The starting design was a 71-residue minibinder that lay with its third and fourth helices against the target, a PD-(D/E)XK nuclease superfamily protein from Microbulbifer. All structures and binding effects described here were computed, not measured.

Target sequence: MTFATMAQYVEKNLADDTARYLNGRSNSFSGYFGLNNYFNEDTVKTVMSRLLTEWIAANDTEETAMVFSELHYTGFDNRADIGVVYLTENGRTAPTKTLYIELKTDFSVDSVNGDVNILDLIAGAGNSPITSAYAFYTVFEGQEGWTRYIEAPTQPNVHTVGIPVTSP

Starting binder sequence: GEEERKKRFRELYIGIDKKYFEEIIDLVVDDDLSQMEALMEIAKLIKDFSKKEKNLVYALLRKMYKALAAE

A model of the two together, with the target as the first chain:
Amino acid sequence: MTFATMAQYVEKNLADDTARYLNGRSNSFSGYFGLNNYFNEDTVKTVMSRLLTEWIAANDTEETAMVFSELHYTGFDNRADIGVVYLTENGRTAPTKTLYIELKTDFSVDSVNGDVNILDLIAGAGNSPITSAYAFYTVFEGQEGWTRYIEAPTQPNVHTVGIPVTSP
Amino acid sequence: GEEERKKRFRELYIGIDKKYFEEIIDLVVDDDLSQMEALMEIAKLIKDFSKKEKNLVYALLRKMYKALAAE
């Protein structure tokens, strides 16, 4: 519920806020679309972290959620691009719930399916650390048809979200 | 049984060193390992693989575990 609302906030705002981030650097990027080199993973990830932090500040009255970059899946060597961790009230025990996010910005069916596959595998295992997980990917103009090759997750707490990158 | 599972999973072979592929199958079919325990051992086994190679392994593993769940 809370994690789904966070993901919807990201889905709604990510492309526009990334474009604003980039356009604030140069007037030559006004109306900027389809420039894959400027929608790189680190830039989009920075904007996504800001959106999550904004949502938490506005909506989490307990202030118990923390946003991390490169968060290990608990008990596992792999890292997610972004994690949102809820701690216990005293903050001294293991997280009570965790959102894991994988992000791809240079759309490739194989790369997105790699994210879907590892999320599904970890989520389907016993004692999984995943409360909710999202594989986000950007879709540039002309690439919309390739999204049909992205595999559907089998676990109910794993989701895919395509973010169209178009003109405002 | 185990040998029938191994035979079936060998048909999925694609794009990685065959020694590592056989070790992955052995971990997946080991009845003494949970899925999480097997995934942890596989992660150690492939830690130095390229991102492309790791993605191939994840795709293979998803097919294997899907097949096991259908049994």

On the binder's third helix, Gln35 hydrogen-bonded to the backbone of target Leu121 and, with Met36, touched target Ala125. Binder Leu39, Met40 and Ala43 gathered around Phe76 in a target loop. The fourth helix followed a target helix, with binder Asn55, Tyr58, Leu61 and Tyr65 along the stretch from Gly114 to Leu121. Binder Arg62 reached the target's acidic Asp120 and Glu151.

## Design 1: position 62

With threonine in place of Arg62, the binder was predicted to perform worse than the running best, at this point the starting design. The arginine had formed salt bridges with target Asp120 and Glu151 and hydrogen bonds to Asn117 and the Ala152 backbone. The variant could not be placed reliably, but short, neutral threonine probably could not sustain that network.

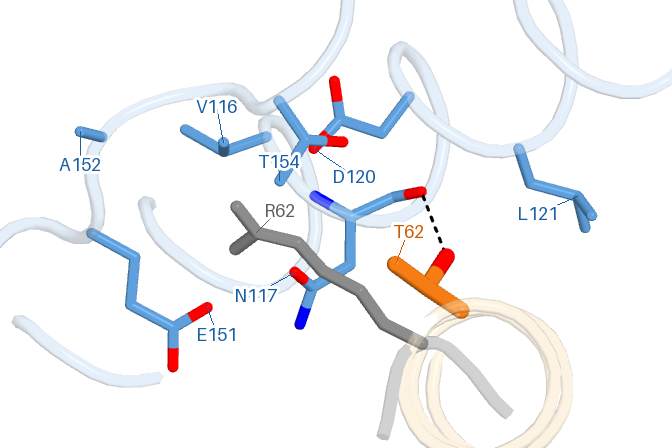
Threonine (orange) in place of Arg62 (gray), with target residues in blue, including Asn117, Asp120 and Glu151. Dashes in these pictures mark polar contacts in a single prediction; the text counts only contacts that most of the models share.

## Design 2: positions 35 and 55

Histidine in place of Gln35 and aspartate in place of Asn55 together lowered predicted affinity. The glutamine had bonded to the backbone of target Leu121, and the asparagine had rested on target Gly114. No dependable pose emerged, so the effects of the new ring and the new charge could not be separated.

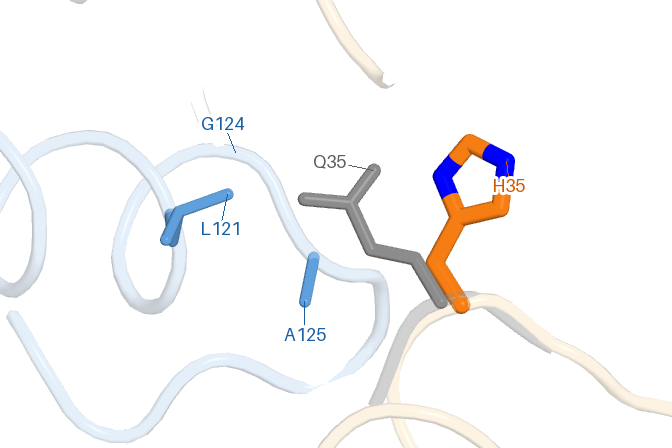
Histidine in place of Gln35, overlaid on the earlier pose near target Leu121 and Ala125.

## Design 3: position 62

With tyrosine in place of Arg62, the modelled complex seemed more loosely bound. Its arrangement was uncertain. Tyrosine has more reach than threonine and can hydrogen-bond, but it also lacks a positive charge, which suggested that target Asp120 and Glu151 needed more than a large polar neighbor.

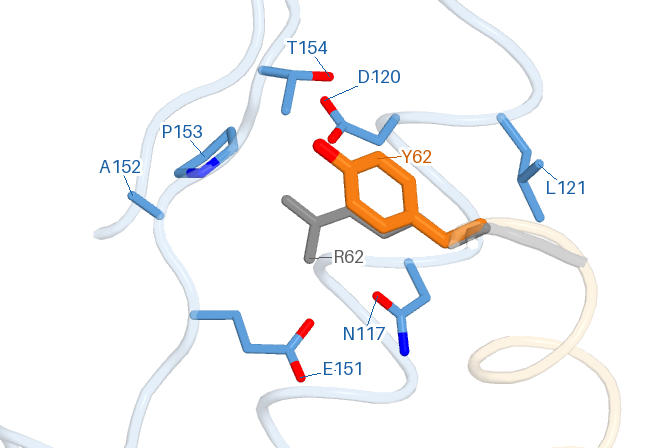
Tyrosine in place of Arg62, overlaid on the earlier pose near target Asp120 and Glu151.

## Design 4: positions 35 and 39

As a result of tryptophan in place of Gln35 and tyrosine in place of Leu39, predicted affinity was lost. The leucine had fitted between target Phe76 and Leu121, with the glutamine bonding to the latter's backbone. Two bulky rings may have crowded this area, though no trustworthy pose was found and neither could be singled out.

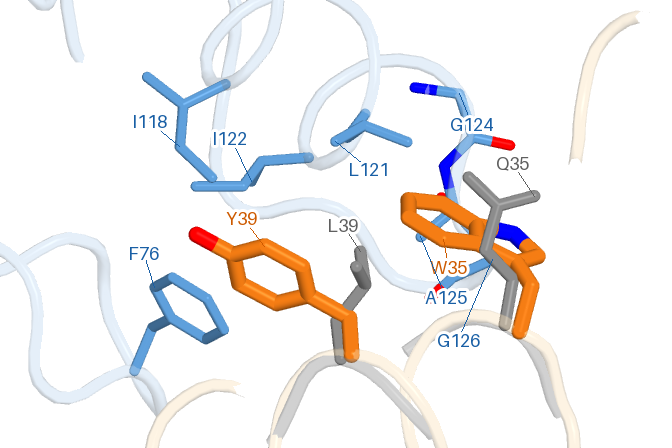
Tryptophan in place of Gln35 and tyrosine in place of Leu39, overlaid on the earlier pose near target Phe76, Leu121 and Ala125.

## Design 5: position 58

Putting leucine in place of Tyr58 loosened the binder's predicted grip. The tyrosine had packed against target Ile118 and hydrogen-bonded to Asn78. The variant's placement was unresolved, but leucine offers neither a broad ring nor a polar group, and hydrophobicity alone appeared insufficient.

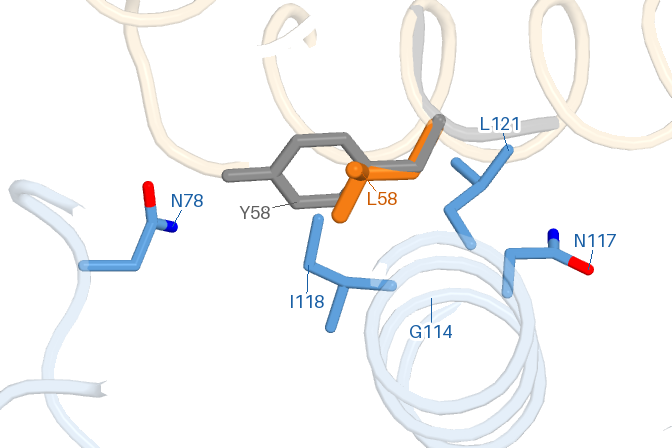
Leucine in place of Tyr58, overlaid on the earlier pose near target Asn78 and Ile118.

## Design 6: position 40

With phenylalanine in place of Met40, computed engagement of the target was reduced. The flexible methionine had lain across target Gly75 and Phe76. A rigid ring may have fitted that loop less well, although the variant gave no clear pose to confirm this.

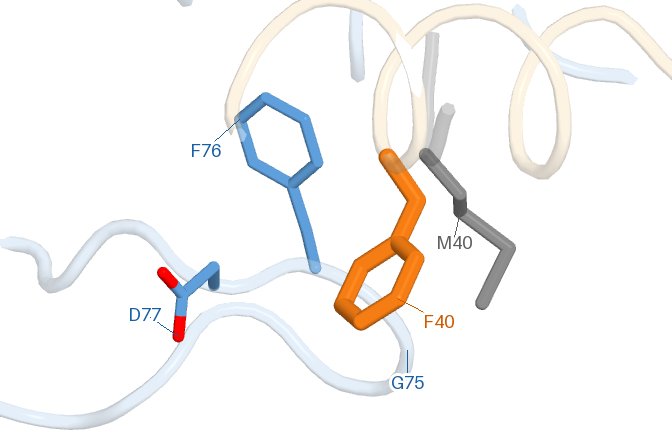
Phenylalanine in place of Met40, beside target Gly75, Phe76 and Asp77.

## Design 7: position 58

The variant with serine in place of Tyr58 was predicted to perform worse than the running best. It too could not be positioned with confidence. Serine keeps a hydroxyl, but on a side chain probably too short to reach target Asn78 or cover Ile118.

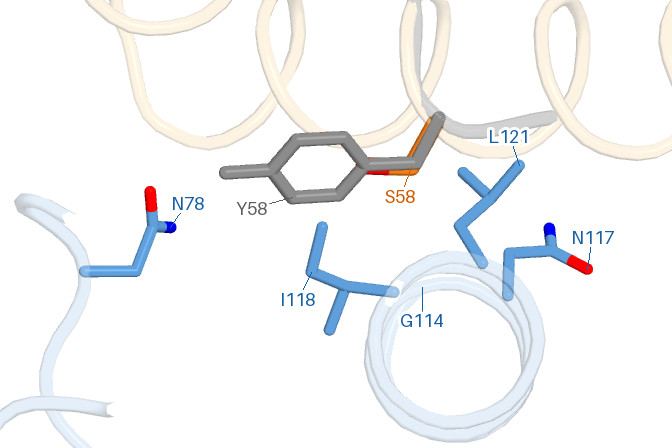
Serine in place of Tyr58, overlaid on the earlier pose near target Asn78 and Ile118.

## Design 8: position 40

Glutamine in place of Met40 raised predicted affinity greatly. It kept methionine's packing on target Gly75 and Phe76 and added a hydrogen bond to the Gly75 backbone. Nearby, binder Met36 picked up contacts with target Phe76 and Ser128, while binder Ala43 eased away from Phe76.

Glutamine is about as long as methionine but ends in an amide. The gain plausibly came from giving the loop's backbone a polar partner, which neither methionine nor phenylalanine could do well. This design became the running best.

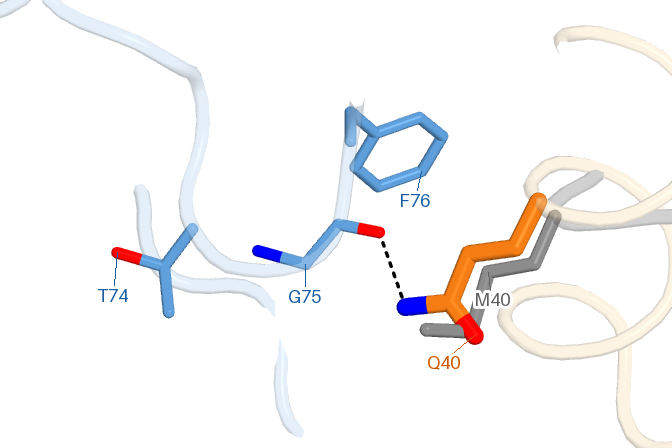
Glutamine in place of Met40, beside target Thr74, Gly75 and Phe76.

## Design 9: positions 39 and 58

With lysine in place of Leu39 and arginine in place of Tyr58, the modelled complex seemed far more loosely bound. The old residues had covered the target's hydrophobic Phe76, Leu121 and Ile118. Bringing charges onto that surface was probably costly, but no reliable pose was obtained and each substitution's share was unknown.

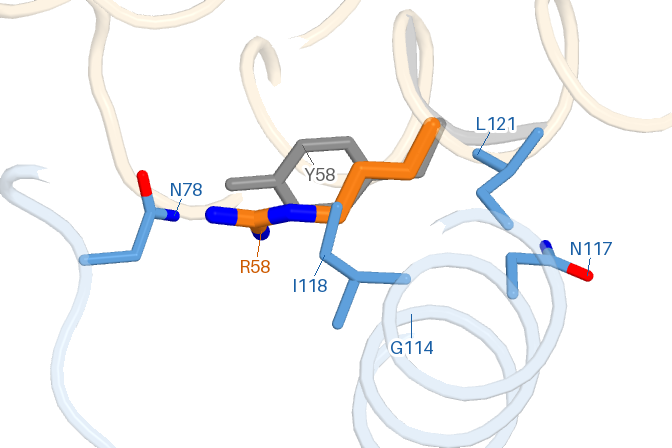
Arginine in place of Tyr58, overlaid on the earlier pose near target Asn78, Ile118 and Leu121.

## Design 10: position 43

As a result of methionine in place of Ala43, predicted affinity was gained. Alanine had only grazed target Phe76 and Asn78, whereas methionine packed against both and extended to Ile118. The longer side chain apparently filled spare room between the target's loop and helix. It joined Gln40 in the running best.

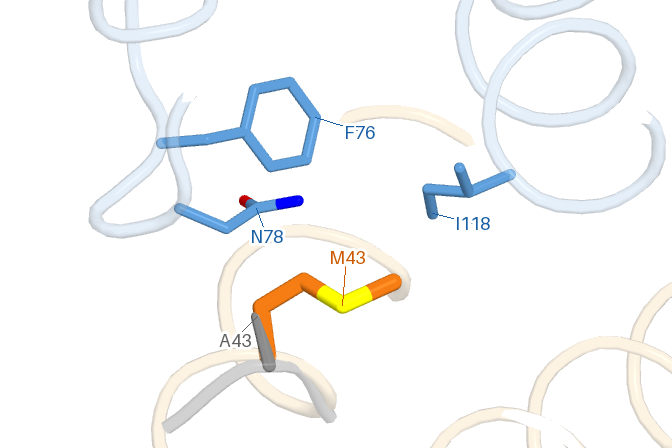
Methionine in place of Ala43, beside target Phe76, Asn78 and Ile118.

## Design 11: positions 43 and 61

Serine in place of Met43, together with glutamine in place of Leu61, greatly loosened the predicted grip. Serine gave up target Phe76 and Ile118 and scarcely reached Asn78. Glutamine traded packing on target Leu121 for a hydrogen bond to Asn117. Binder Gln35 and Met36 also shifted from target Ala125 toward Leu121, and Gln35 lost its backbone bond. The new hydrogen bond seemingly could not repay these combined losses.

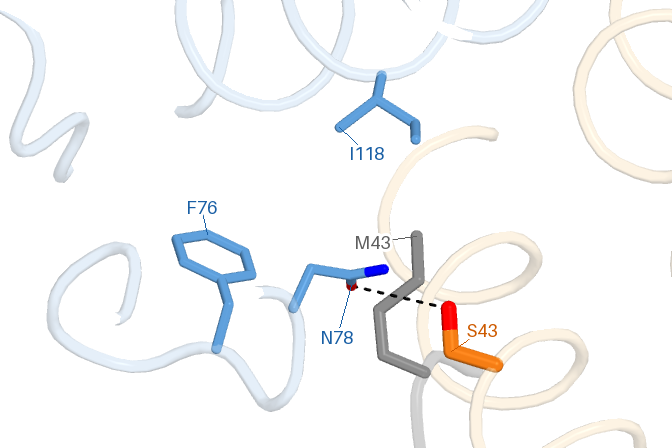
Serine in place of Met43, beside target Phe76, Asn78 and Ile118.

## Design 12: position 35

With glutamate in place of Gln35, computed engagement was comparable to the running best. Glutamate still touched target Ala125 but, lacking an amide donor, made no bond to the Leu121 backbone. That bond therefore appeared dispensable. The running best kept Gln35.

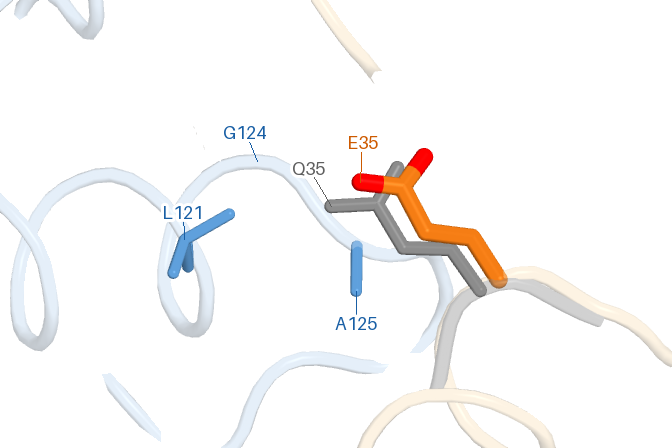
Glutamate in place of Gln35, beside target Leu121, Gly124 and Ala125.

## Design 13: position 58

The variant with phenylalanine in place of Tyr58 was predicted to perform worse than the running best. Both rings packed on target Gly114 and Ile118, and by this stage the tyrosine no longer showed its hydrogen bond to Asn78. The contacts did not explain why losing the hydroxyl mattered.

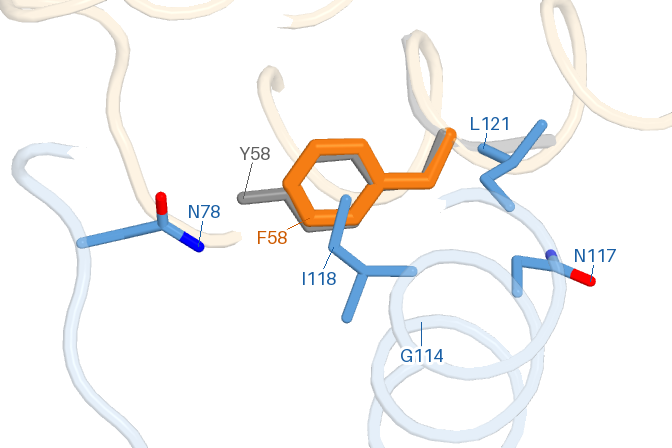
Phenylalanine in place of Tyr58, beside target Asn78, Gly114 and Ile118.

## Design 14: position 62

Aspartate in place of Arg62 lowered predicted affinity sharply. It still touched target Asn117, but the salt bridge to Asp120 and the hydrogen bonds to Asn117 and Ala152 disappeared. A negative charge now sat close to target Asp120 and Glu151, and binder Met43 lost contact with target Phe76. Repulsion probably compounded the missing attraction already suspected with threonine and tyrosine.

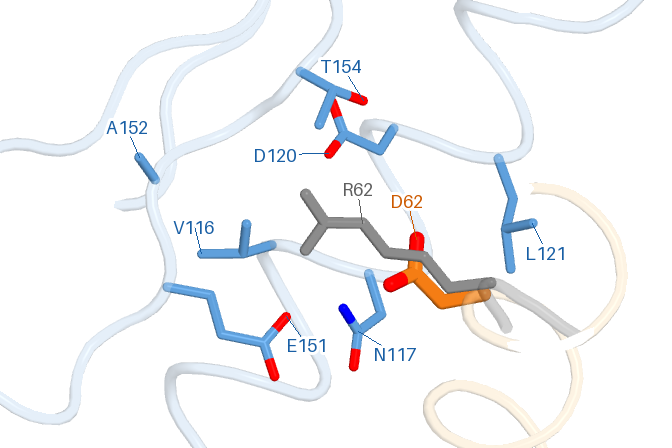
Aspartate in place of Arg62, beside target Asn117, Asp120 and Glu151.

## Design 15: position 55

With glutamine in place of Asn55, the modelled complex seemed about as tightly bound. Asparagine had packed on target Gly114, while the longer amide only brushed Asp110, Ser111 and Gly114. This contact at the rim of the interface seemed to contribute little, and Asn55 stayed.

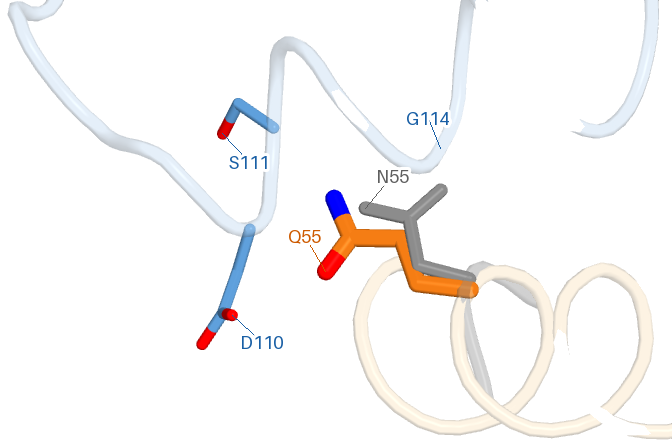
Glutamine in place of Asn55, beside target Asp110, Ser111 and Gly114.

## Design 16: position 39

As a result of serine in place of Leu39, much predicted affinity was lost. Serine touched target Phe76 but no longer spanned to Leu121. Binder Gln35 also lost its bond to the target backbone, and binder Tyr58 left target Gly114. Leucine's nonpolar bridge thus seemed to help seat both binder helices, consistent with the earlier paired designs carrying tyrosine or lysine here.

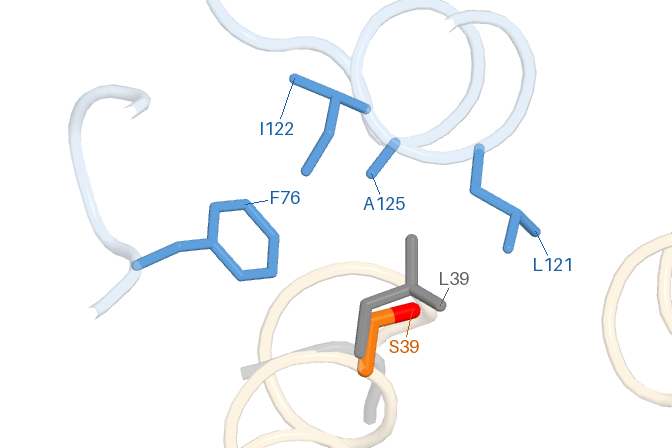
Serine in place of Leu39, beside target Phe76 and Leu121.

## Design 17: positions 36 and 43

Grafting phenylalanine in place of Met36 and isoleucine in place of Met43 onto the running best improved its predicted grip. Phenylalanine kept target Phe76 and Ala125 and exchanged Ser128 for Asn127. Isoleucine kept target Phe76 and Asn78 and exchanged Ile118 for Asp77. These less flexible hydrophobic side chains may have fitted more snugly around Phe76, but neither was tested alone. Both were carried forward.

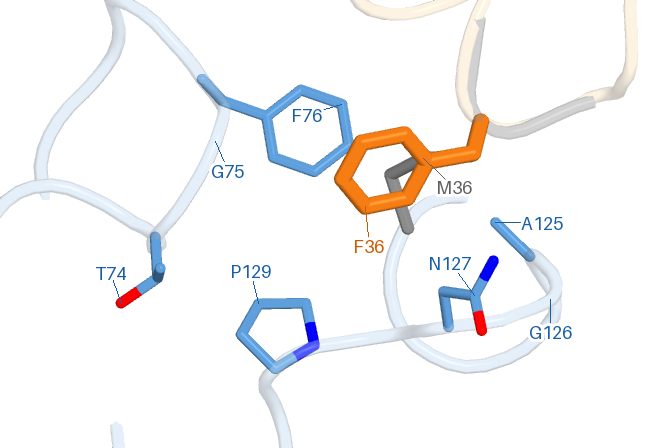
Phenylalanine in place of Met36, beside target Phe76, Ala125 and Asn127.

## Design 18: positions 58 and 59

With tryptophan in place of Tyr58 and lysine in place of Ala59, computed engagement was on par with the running best. Tryptophan kept target Gly114 and Ile118 and spread onto Asn117 and Leu121. Lysine, like alanine, hardly met target Asn117. The wider contact brought no net benefit to the pair, and neither substitution was kept.

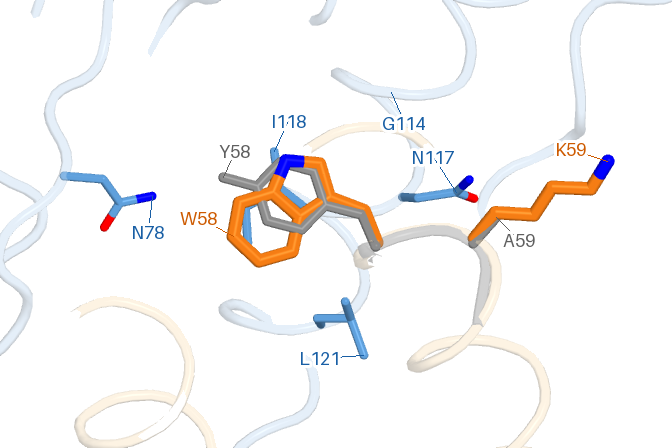
Tryptophan in place of Tyr58, beside target Gly114, Asn117, Ile118 and Leu121.

## The overall best design

Design 17 was the best overall, carrying phenylalanine in place of Met36, glutamine in place of Met40 and isoleucine in place of Ala43. It was predicted to bind far better than the start, with a confidently modelled interface in which binder Lys44 also touched target Asp77.

Final binder sequence: GEEERKKRFRELYIGIDKKYFEEIIDLVVDDDLSQFEALQEIIKLIKDFSKKEKNLVYALLRKMYKALAAE

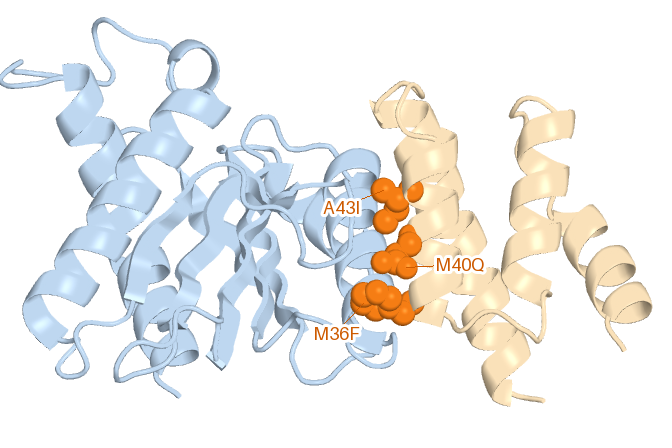
The whole final complex, with the target pale blue, the binder pale orange and side chains that differ from the start as orange spheres.

## What this target wants from a binder

The predictions favored close nonpolar packing around target Phe76, Ile118 and Leu121. On the binder, that meant leucine at 39 and a medium-sized hydrophobic residue such as methionine or isoleucine at 43. Phenylalanine at 36 and leucine at 61 belonged to the best design, though both positions were varied only in pairs. Position 58 favored tyrosine, with tryptophan tolerated alongside Lys59, suggesting a large ring that bears a polar group.

Two polar anchors were favored beside this patch: glutamine at binder position 40 for the backbone of target Gly75, and arginine at 62 for target Asp120 and Glu151. Binder positions 35 and 55 accepted conservative substitutions without a predicted gain.

The predictions argued against a neutral or, especially, acidic residue at 62, phenylalanine at 40, serine at 39, and leucine, serine or phenylalanine at 58. Paired designs also cautioned against adding charges or polar side chains over the hydrophobic patch, and against bulky rings at 35 and 39 together.